Q: The target, a DUF3168 domain-containing protein from Planctomycetota, is: MLRLEHALYTRWSEDATLVGLIPPQNVWTGCQTPPRLPGACLRCLAEERAWLTAKPEWADRIHIQVTLWSESFDHLRKSLDAVRRVYHGASLDLGDGGRVVRVTYRRMTIEDQEHNVWRGTVEFDALALRPVVTT

The starting nanobody, numbered sequentially, is: QVQLQESGGGLVQAGGSLRLSCAASGRTSNILWMGWFRQAPGKEREFVAAIKWRTPPPNYADSVKGRFTISRDNAKNTVYLQMNSLKPEDTAVYYCAAVVTTPSGRPFFYWGQGTQVTVSS

Computed backbone of the complex, before any changes:
Amino acid sequence: MLRLEHALYTRWSEDATLVGLIPPQNVWTGCQTPPRLPGACLRCLAEERAWLTAKPEWADRIHIQVTLWSESFDHLRKSLDAVRRVYHGASLDLGDGGRVVRVTYRRMTIEDQEHNVWRGTVEFDALALRPVVTT
Amino acid sequence: QVQLQESGGGLVQAGGSLRLSCAASGRTSNILWMGWFRQAPGKEREFVAAIKWRTPPPNYADSVKGRFTISRDNAKNTVYLQMNSLKPEDTAVYYCAAVVTTPSGRPFFYWGQGTQVTVSS
């Protein structure tokens, strides 16, 4: 899960529109709440080992949550849409011989919070292929 | 650490052309991409165009496709924005932007100071 969070972070930094909304300095991996607004957290919440391929490789389903926080509702909405665009349909290199073959958008929610701060969440599933580890 | 210096802004009549330049200086050995954003009075800053340092194709906002062209000179760490067929709605402060990675691979985002472009009718 740590390598996928790093791959998601790398992909964020490659998209100029998304960087312009929330710069990489305000994006954290593994957090629940970012230390600074506007900010984002990239989290892998669950991993399910689904099947073994013929190569062999493990096919894993990974649940991804991207949480965004902003003091502007319009900024939050634009940022959530950009996150969905950047990740839906993406393929990612995990850097250890594993790879995500496809990220699939699942849902988006917005919650207002106290003190004029808004929180939005985009959820995805990732299908990853990882080498069988023998040791 | 990285400084971005824009130039080339000014006043131009509708239908005219301008070319913006942005030079990056400082720790620039690993530019990931450079690009342009703009901010009109009373509006939020919006994406205009970006170019990755190692891979083509450039990326453009729909509102400028076919009129604006972004290009780069890797030897000078400079990006250019050729703006043709300018319209009054292109009036804005244009900001250079860049993502540059450290030797450890960590990306950092930088803004320039901005250059005014005014398109009169």

Where do they meet?

A: Every structure and outcome here is computed, not measured. The site spans helical target residues from Tyr9 to Gly20, the Pro23–Asn26 loop, strand residues Val27 and Trp28, and Lys78. The nanobody engages it through CDR1, CDR3 and its framework.

Q: In the binder's CDR3, Val99 touches target Val19, and Pro107 touches target Tyr9, Ser13 and Pro24. Is V99P/P107D deleterious to predicted binding?

A: Yes, severely. No reliable pose emerges. Proline may distort the base of CDR3, but this trial cannot separate the changes.

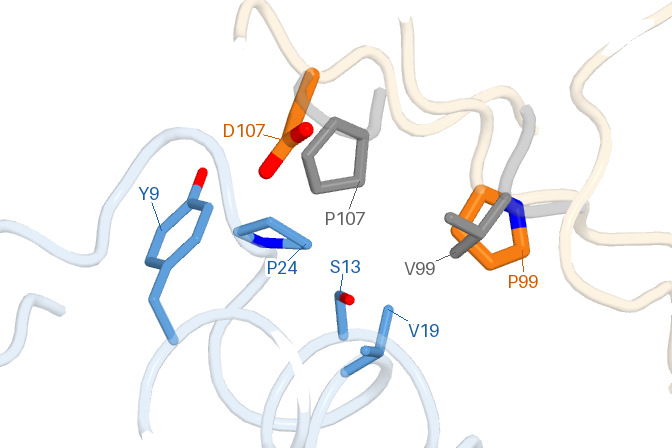
V99P/P107D overlaid on the parent's pose, with old side chains gray, new ones orange, and target Tyr9, Ser13, Val19 and Pro24 blue. These views use one predicted model apiece and draw its polar contacts as dashes; the text follows the consensus of the predictions, so the two can differ.

Q: In CDR1, Asn30 has no steady contact and Leu32 meets target Ser13 and Glu14; CDR3's Phe108 meets target Gln25. Does N30S/L32R/F108H improve binding?

A: No, predicted binding falls. Ser30 stays free, His108 keeps the contact, and Arg32 only grazes target Thr10 and Glu14. Framework Glu44 loses its salt bridge to target Lys78, which may contribute.

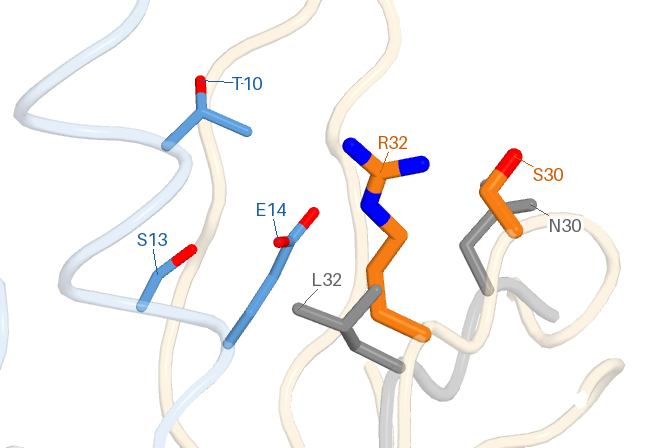
N30S and L32R near target Thr10, Ser13 and Glu14.

Q: Val99 touches target Val19. CDR3's Phe109 covers target Val19 and Pro23, its backbone hydrogen-bonding to target Gln25. Is V99T/F109W a gain-of-affinity change?

A: No, predicted affinity drops sharply, leaving the pose uncertain. Threonine's polarity or tryptophan's bulk may suit this nonpolar patch poorly.

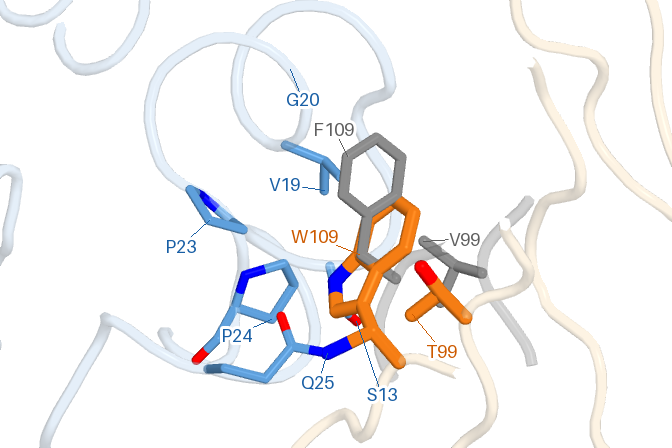
V99T/F109W near target Val19, Pro23 and Gln25.

Q: Take Leu32, on target Ser13 and Glu14, and Phe109, on target Val19, Pro23 and Gln25. True or false: L32M/F109Y would outperform the parent.

A: False, it is predicted to underperform. Met32 keeps only Glu14. Tyr109 adds target Pro24 but loses the backbone bond to Gln25, perhaps because its hydroxyl shifts the loop.

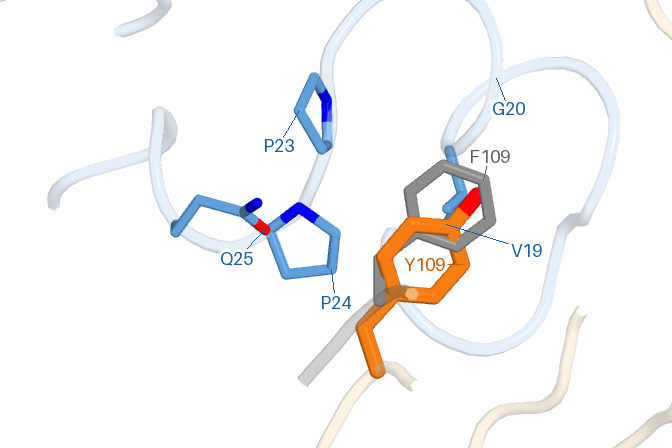
F109Y near target Val19, Pro23, Pro24 and Gln25.

Q: Should L32E/V99A/F108R be avoided? The old residues touch target Ser13 and Glu14, Val19, and Gln25, respectively.

A: Yes, modelled binding drops steeply, with no dependable pose. Glu32 might repel target Glu14, and alanine offers Val19 less surface.

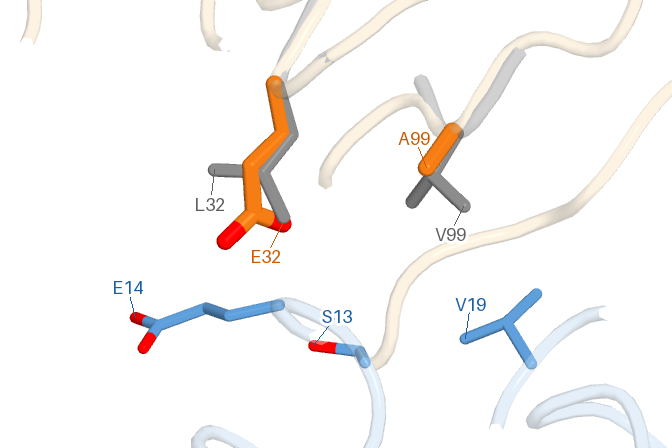
L32E and V99A overlaid on the parent's pose, near target Ser13, Glu14 and Val19.

Q: Does V99P/F108K, replacing residues that touch target Val19 and Gln25, compromise binding?

A: Yes, badly in the prediction, and the pose is unresolved. Every change at binder position 99 so far accompanies such a loss, suggesting valine matters, though none comes alone.

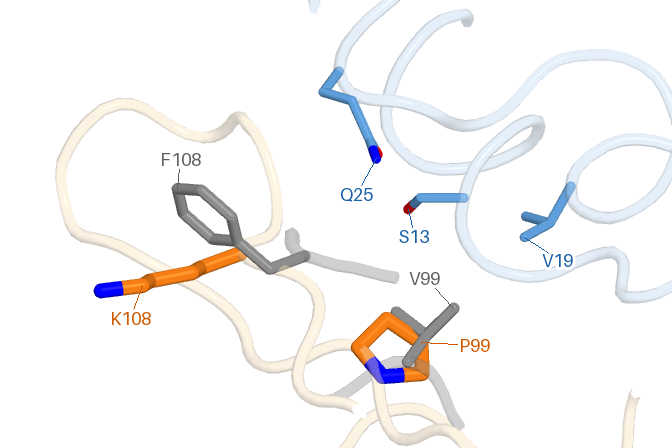
V99P/F108K near target Ser13, Val19 and Gln25.

Q: CDR2's Thr55 and CDR3's Thr102 lack steady contacts, while Pro107 touches target Tyr9, Ser13 and Pro24. Is T55G/T102L/P107D deleterious?

A: No, it is predicted to be advantageous and becomes the parent. Gly55 and Leu102 remain free. Asp107 keeps proline's packing and hydrogen-bonds to target Ser13, while its backbone bonds to target Tyr9 and Gln25. Binder Arg106 gains bonds to the backbone of target Gln25 and Val27. Unlike proline, aspartate has a backbone NH and a polar side chain, so this network plausibly explains the gain, though no change is isolated. It also points suspicion at V99P in the first trial.

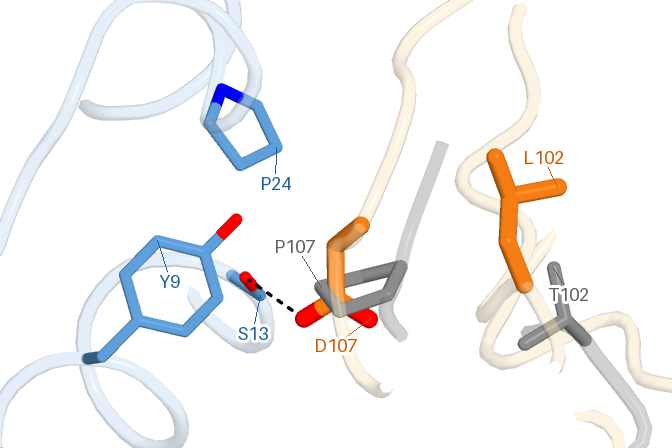
P107D and T102L, with target Tyr9, Ser13 and Pro24.

Q: Leu32 now touches only target Ser13, and Phe109 meets target Val19, Pro23, Pro24 and Gln25. Does L32N/F109M bind better?

A: No, much worse by prediction. Asn32 has no steady contact, Met109 loses Pro24 but keeps the rest, and binder Val99 leaves Val19. Thinner packing may contribute, but hardly explains so large a drop.

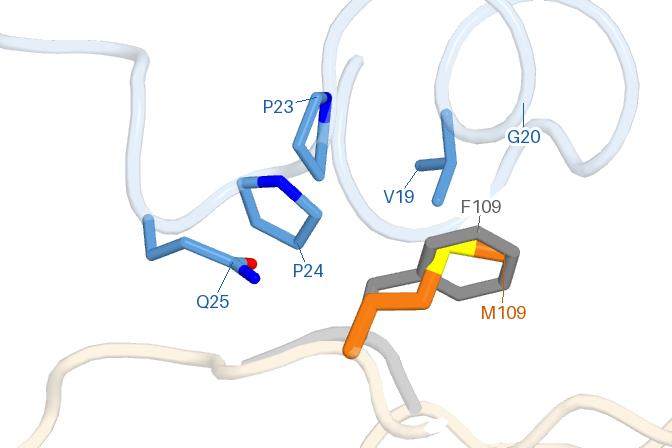
F109M near target Val19, Pro23, Pro24 and Gln25.

Q: CDR2's Lys52 grazes target Glu14, and Phe108 rests on target Gln25. Does K52N/F108Y gain affinity?

A: No, computed affinity falls greatly, without a trustworthy pose. Losing a positive charge near Glu14 could matter, as could tyrosine's added length.

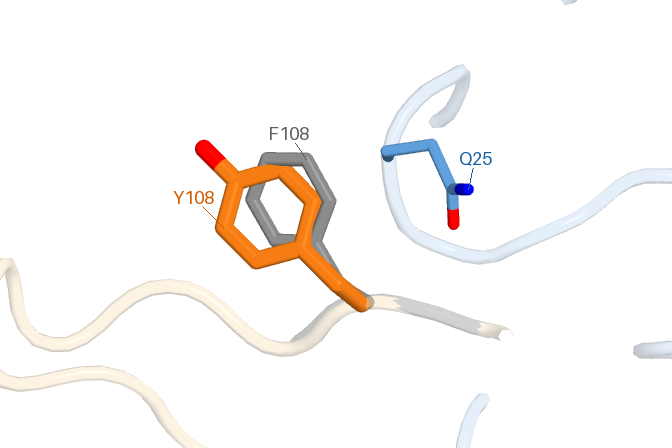
F108Y overlaid on the parent's pose, beside target Gln25.

Q: Leu32 touches target Ser13, and Asp107 bonds to target Tyr9, Ser13 and Gln25. True or false: L32Q/D107E would beat the parent.

A: False, it is predicted to fall far short, with no settled pose. Glutamate keeps the charge, but its extra carbon may overshoot Ser13. Gln32 could share the blame.

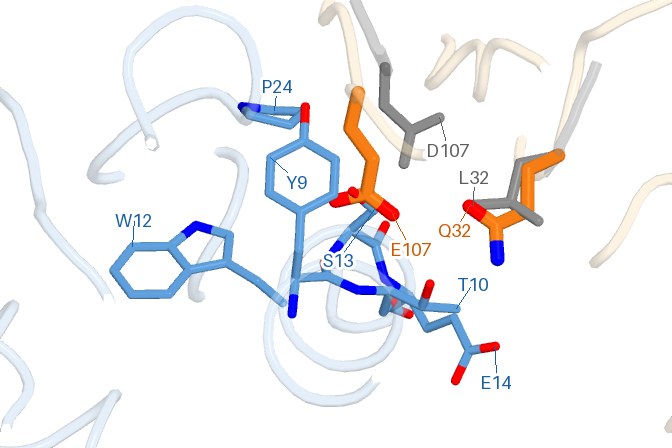
L32Q/D107E overlaid on the parent's pose, near target Tyr9, Ser13, Glu14 and Pro24.

Q: CDR2's Pro57 has no steady contact, and Phe108 rests on target Gln25. Should P57S/F108H be avoided?

A: No, it boosts predicted binding and is carried forward. Ser57 stays free. His108 keeps the packing and adds a hydrogen bond to Gln25, while binder Arg106 gains one to target Pro24's backbone. A polar ring plausibly suits glutamine's amide, although His108 lacks that bond in the second trial, so its surroundings seem to matter.

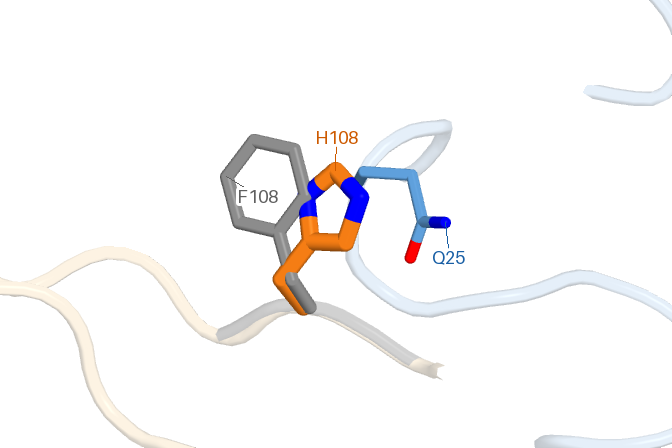
F108H beside target Gln25.

Q: Leu32 and CDR2's Ala50 graze target Ser13 and Ala16, respectively. Arg106 bonds to the backbone of target Pro24, Gln25 and Val27, leans on target Trp28, and lies near target Arg36. Does L32K/A50G/R106L compromise binding?

A: Yes, heavily in the model, and no convincing pose remains. Leucine would remove any repulsion from Arg36, but its side chain cannot hydrogen-bond, probably the greater cost. The other changes may contribute.

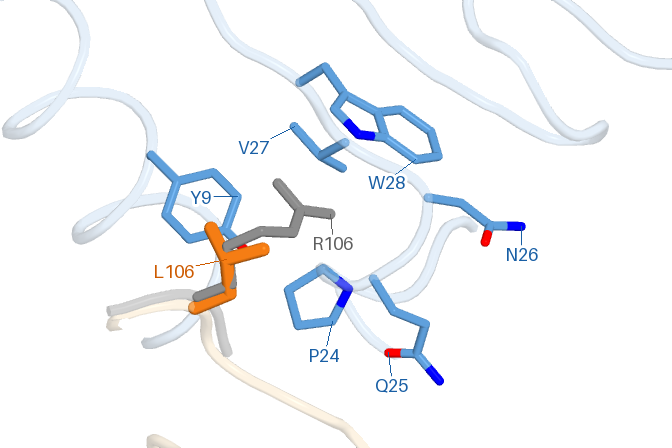
R106L overlaid on the parent's pose, near target Pro24, Gln25, Val27 and Trp28.

Q: Is L32Q/A50V/F109I deleterious? Leu32 and Ala50 skim target Ser13 and Ala16, while Phe109 meets target Val19, Pro23 and Gln25.

A: Yes, strongly so in the prediction, with the pose in doubt. Valine and isoleucine branch next to the backbone and might crowd their sites. Gln32 also recurs from an earlier loss.

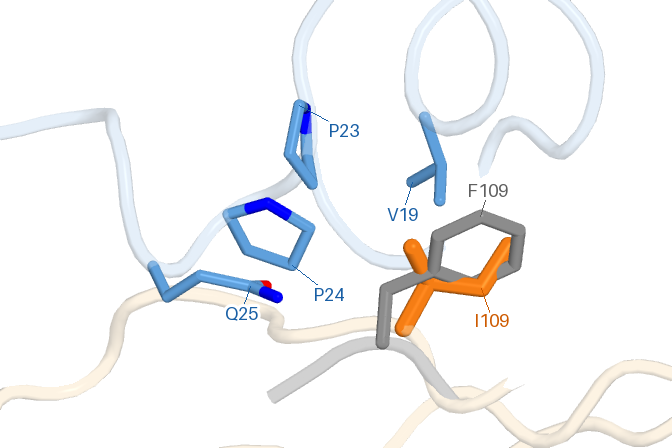
F109I overlaid on the parent's pose, near target Val19, Pro23 and Gln25.

Q: Val99 and Phe109 share target Val19, and Asp107 bonds to target Tyr9, Ser13 and Gln25. Does V99I/D107E/F109A improve binding?

A: No, expected binding is far weaker, with no reliable pose. Alanine probably leaves the nonpolar patch uncovered, and both other changes echo earlier losses.

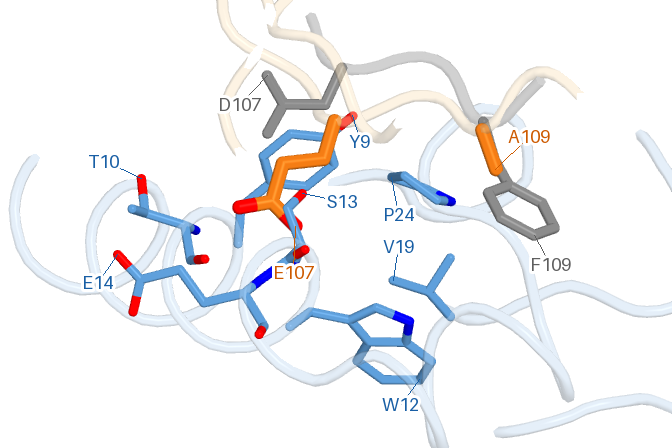
D107E and F109A overlaid on the parent's pose, near target Tyr9, Ser13, Val19 and Pro24.

Q: Leu32 grazes target Ser13, and Phe109 meets target Val19, Pro23 and Gln25. Is L32R/F109L a gain-of-affinity change?

A: Yes, predicted affinity improves, making this the parent. Arg32 packs against Ser13 and target Glu14, whose charge may suit it, although no salt bridge appears and it belongs to a losing variant in the second trial. Leu109 preserves phenylalanine's contacts, while binder Val99 leaves Val19. Met109 makes the same contacts in a much poorer variant, so the difference may lie in side-chain shape or at position 32.

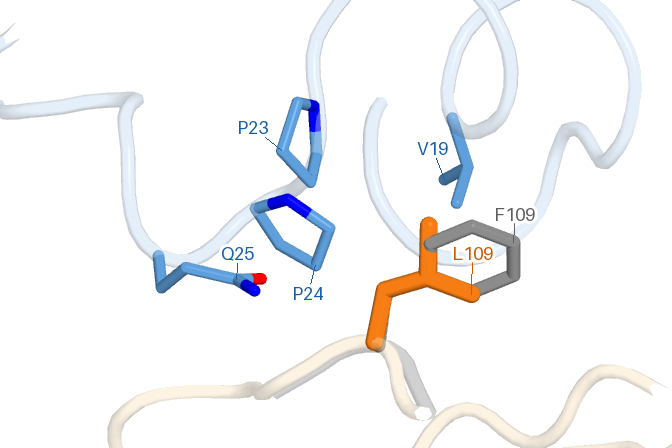
F109L near target Val19, Pro23, Pro24 and Gln25.

Q: Which design is best overall?

A: This one, carrying L32R/T55G/P57S/T102L/P107D/F108H/F109L. It has a confidently modelled interface and is predicted to bind far better than the start: QVQLQESGGGLVQAGGSLRLSCAASGRTSNIRWMGWFRQAPGKEREFVAAIKWRGPSPNYADSVKGRFTISRDNAKNTVYLQMNSLKPEDTAVYYCAAVVTLPSGRDHLYWGQGTQVTVSS

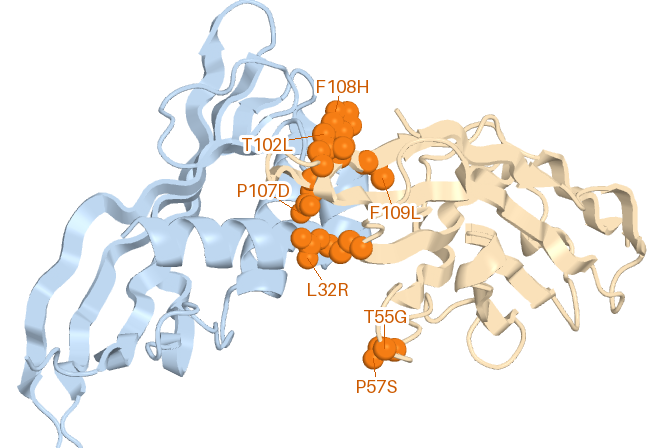
The final complex, with the target pale blue, the binder pale orange and changed side chains as orange spheres.

Q: What does this target want from a binder?

A: The predictions favor a CDR3 that hydrogen-bonds along the target's Pro24–Val27 stretch. Binder Arg106 reaches its backbone, short Asp107 links target Tyr9, Ser13 and Gln25, and His108 pairs with Gln25. Position 109 suits leucine or phenylalanine over target Val19 and Pro23, with its backbone bonded to Gln25.

Along the helix, the favored design has Arg32 by target Ser13 and Glu14, Trp33 bonded to Ser13's backbone, and aromatic Phe37 and Phe47 on target Ala16. Binder Glu44 pairs with target Lys78. Those last four binder residues are never varied.

The predictions argue against replacing binder Val99 or Arg106, lengthening Asp107, or putting very large or very small side chains at 109. Since every trial combines changes, each preference remains an inference.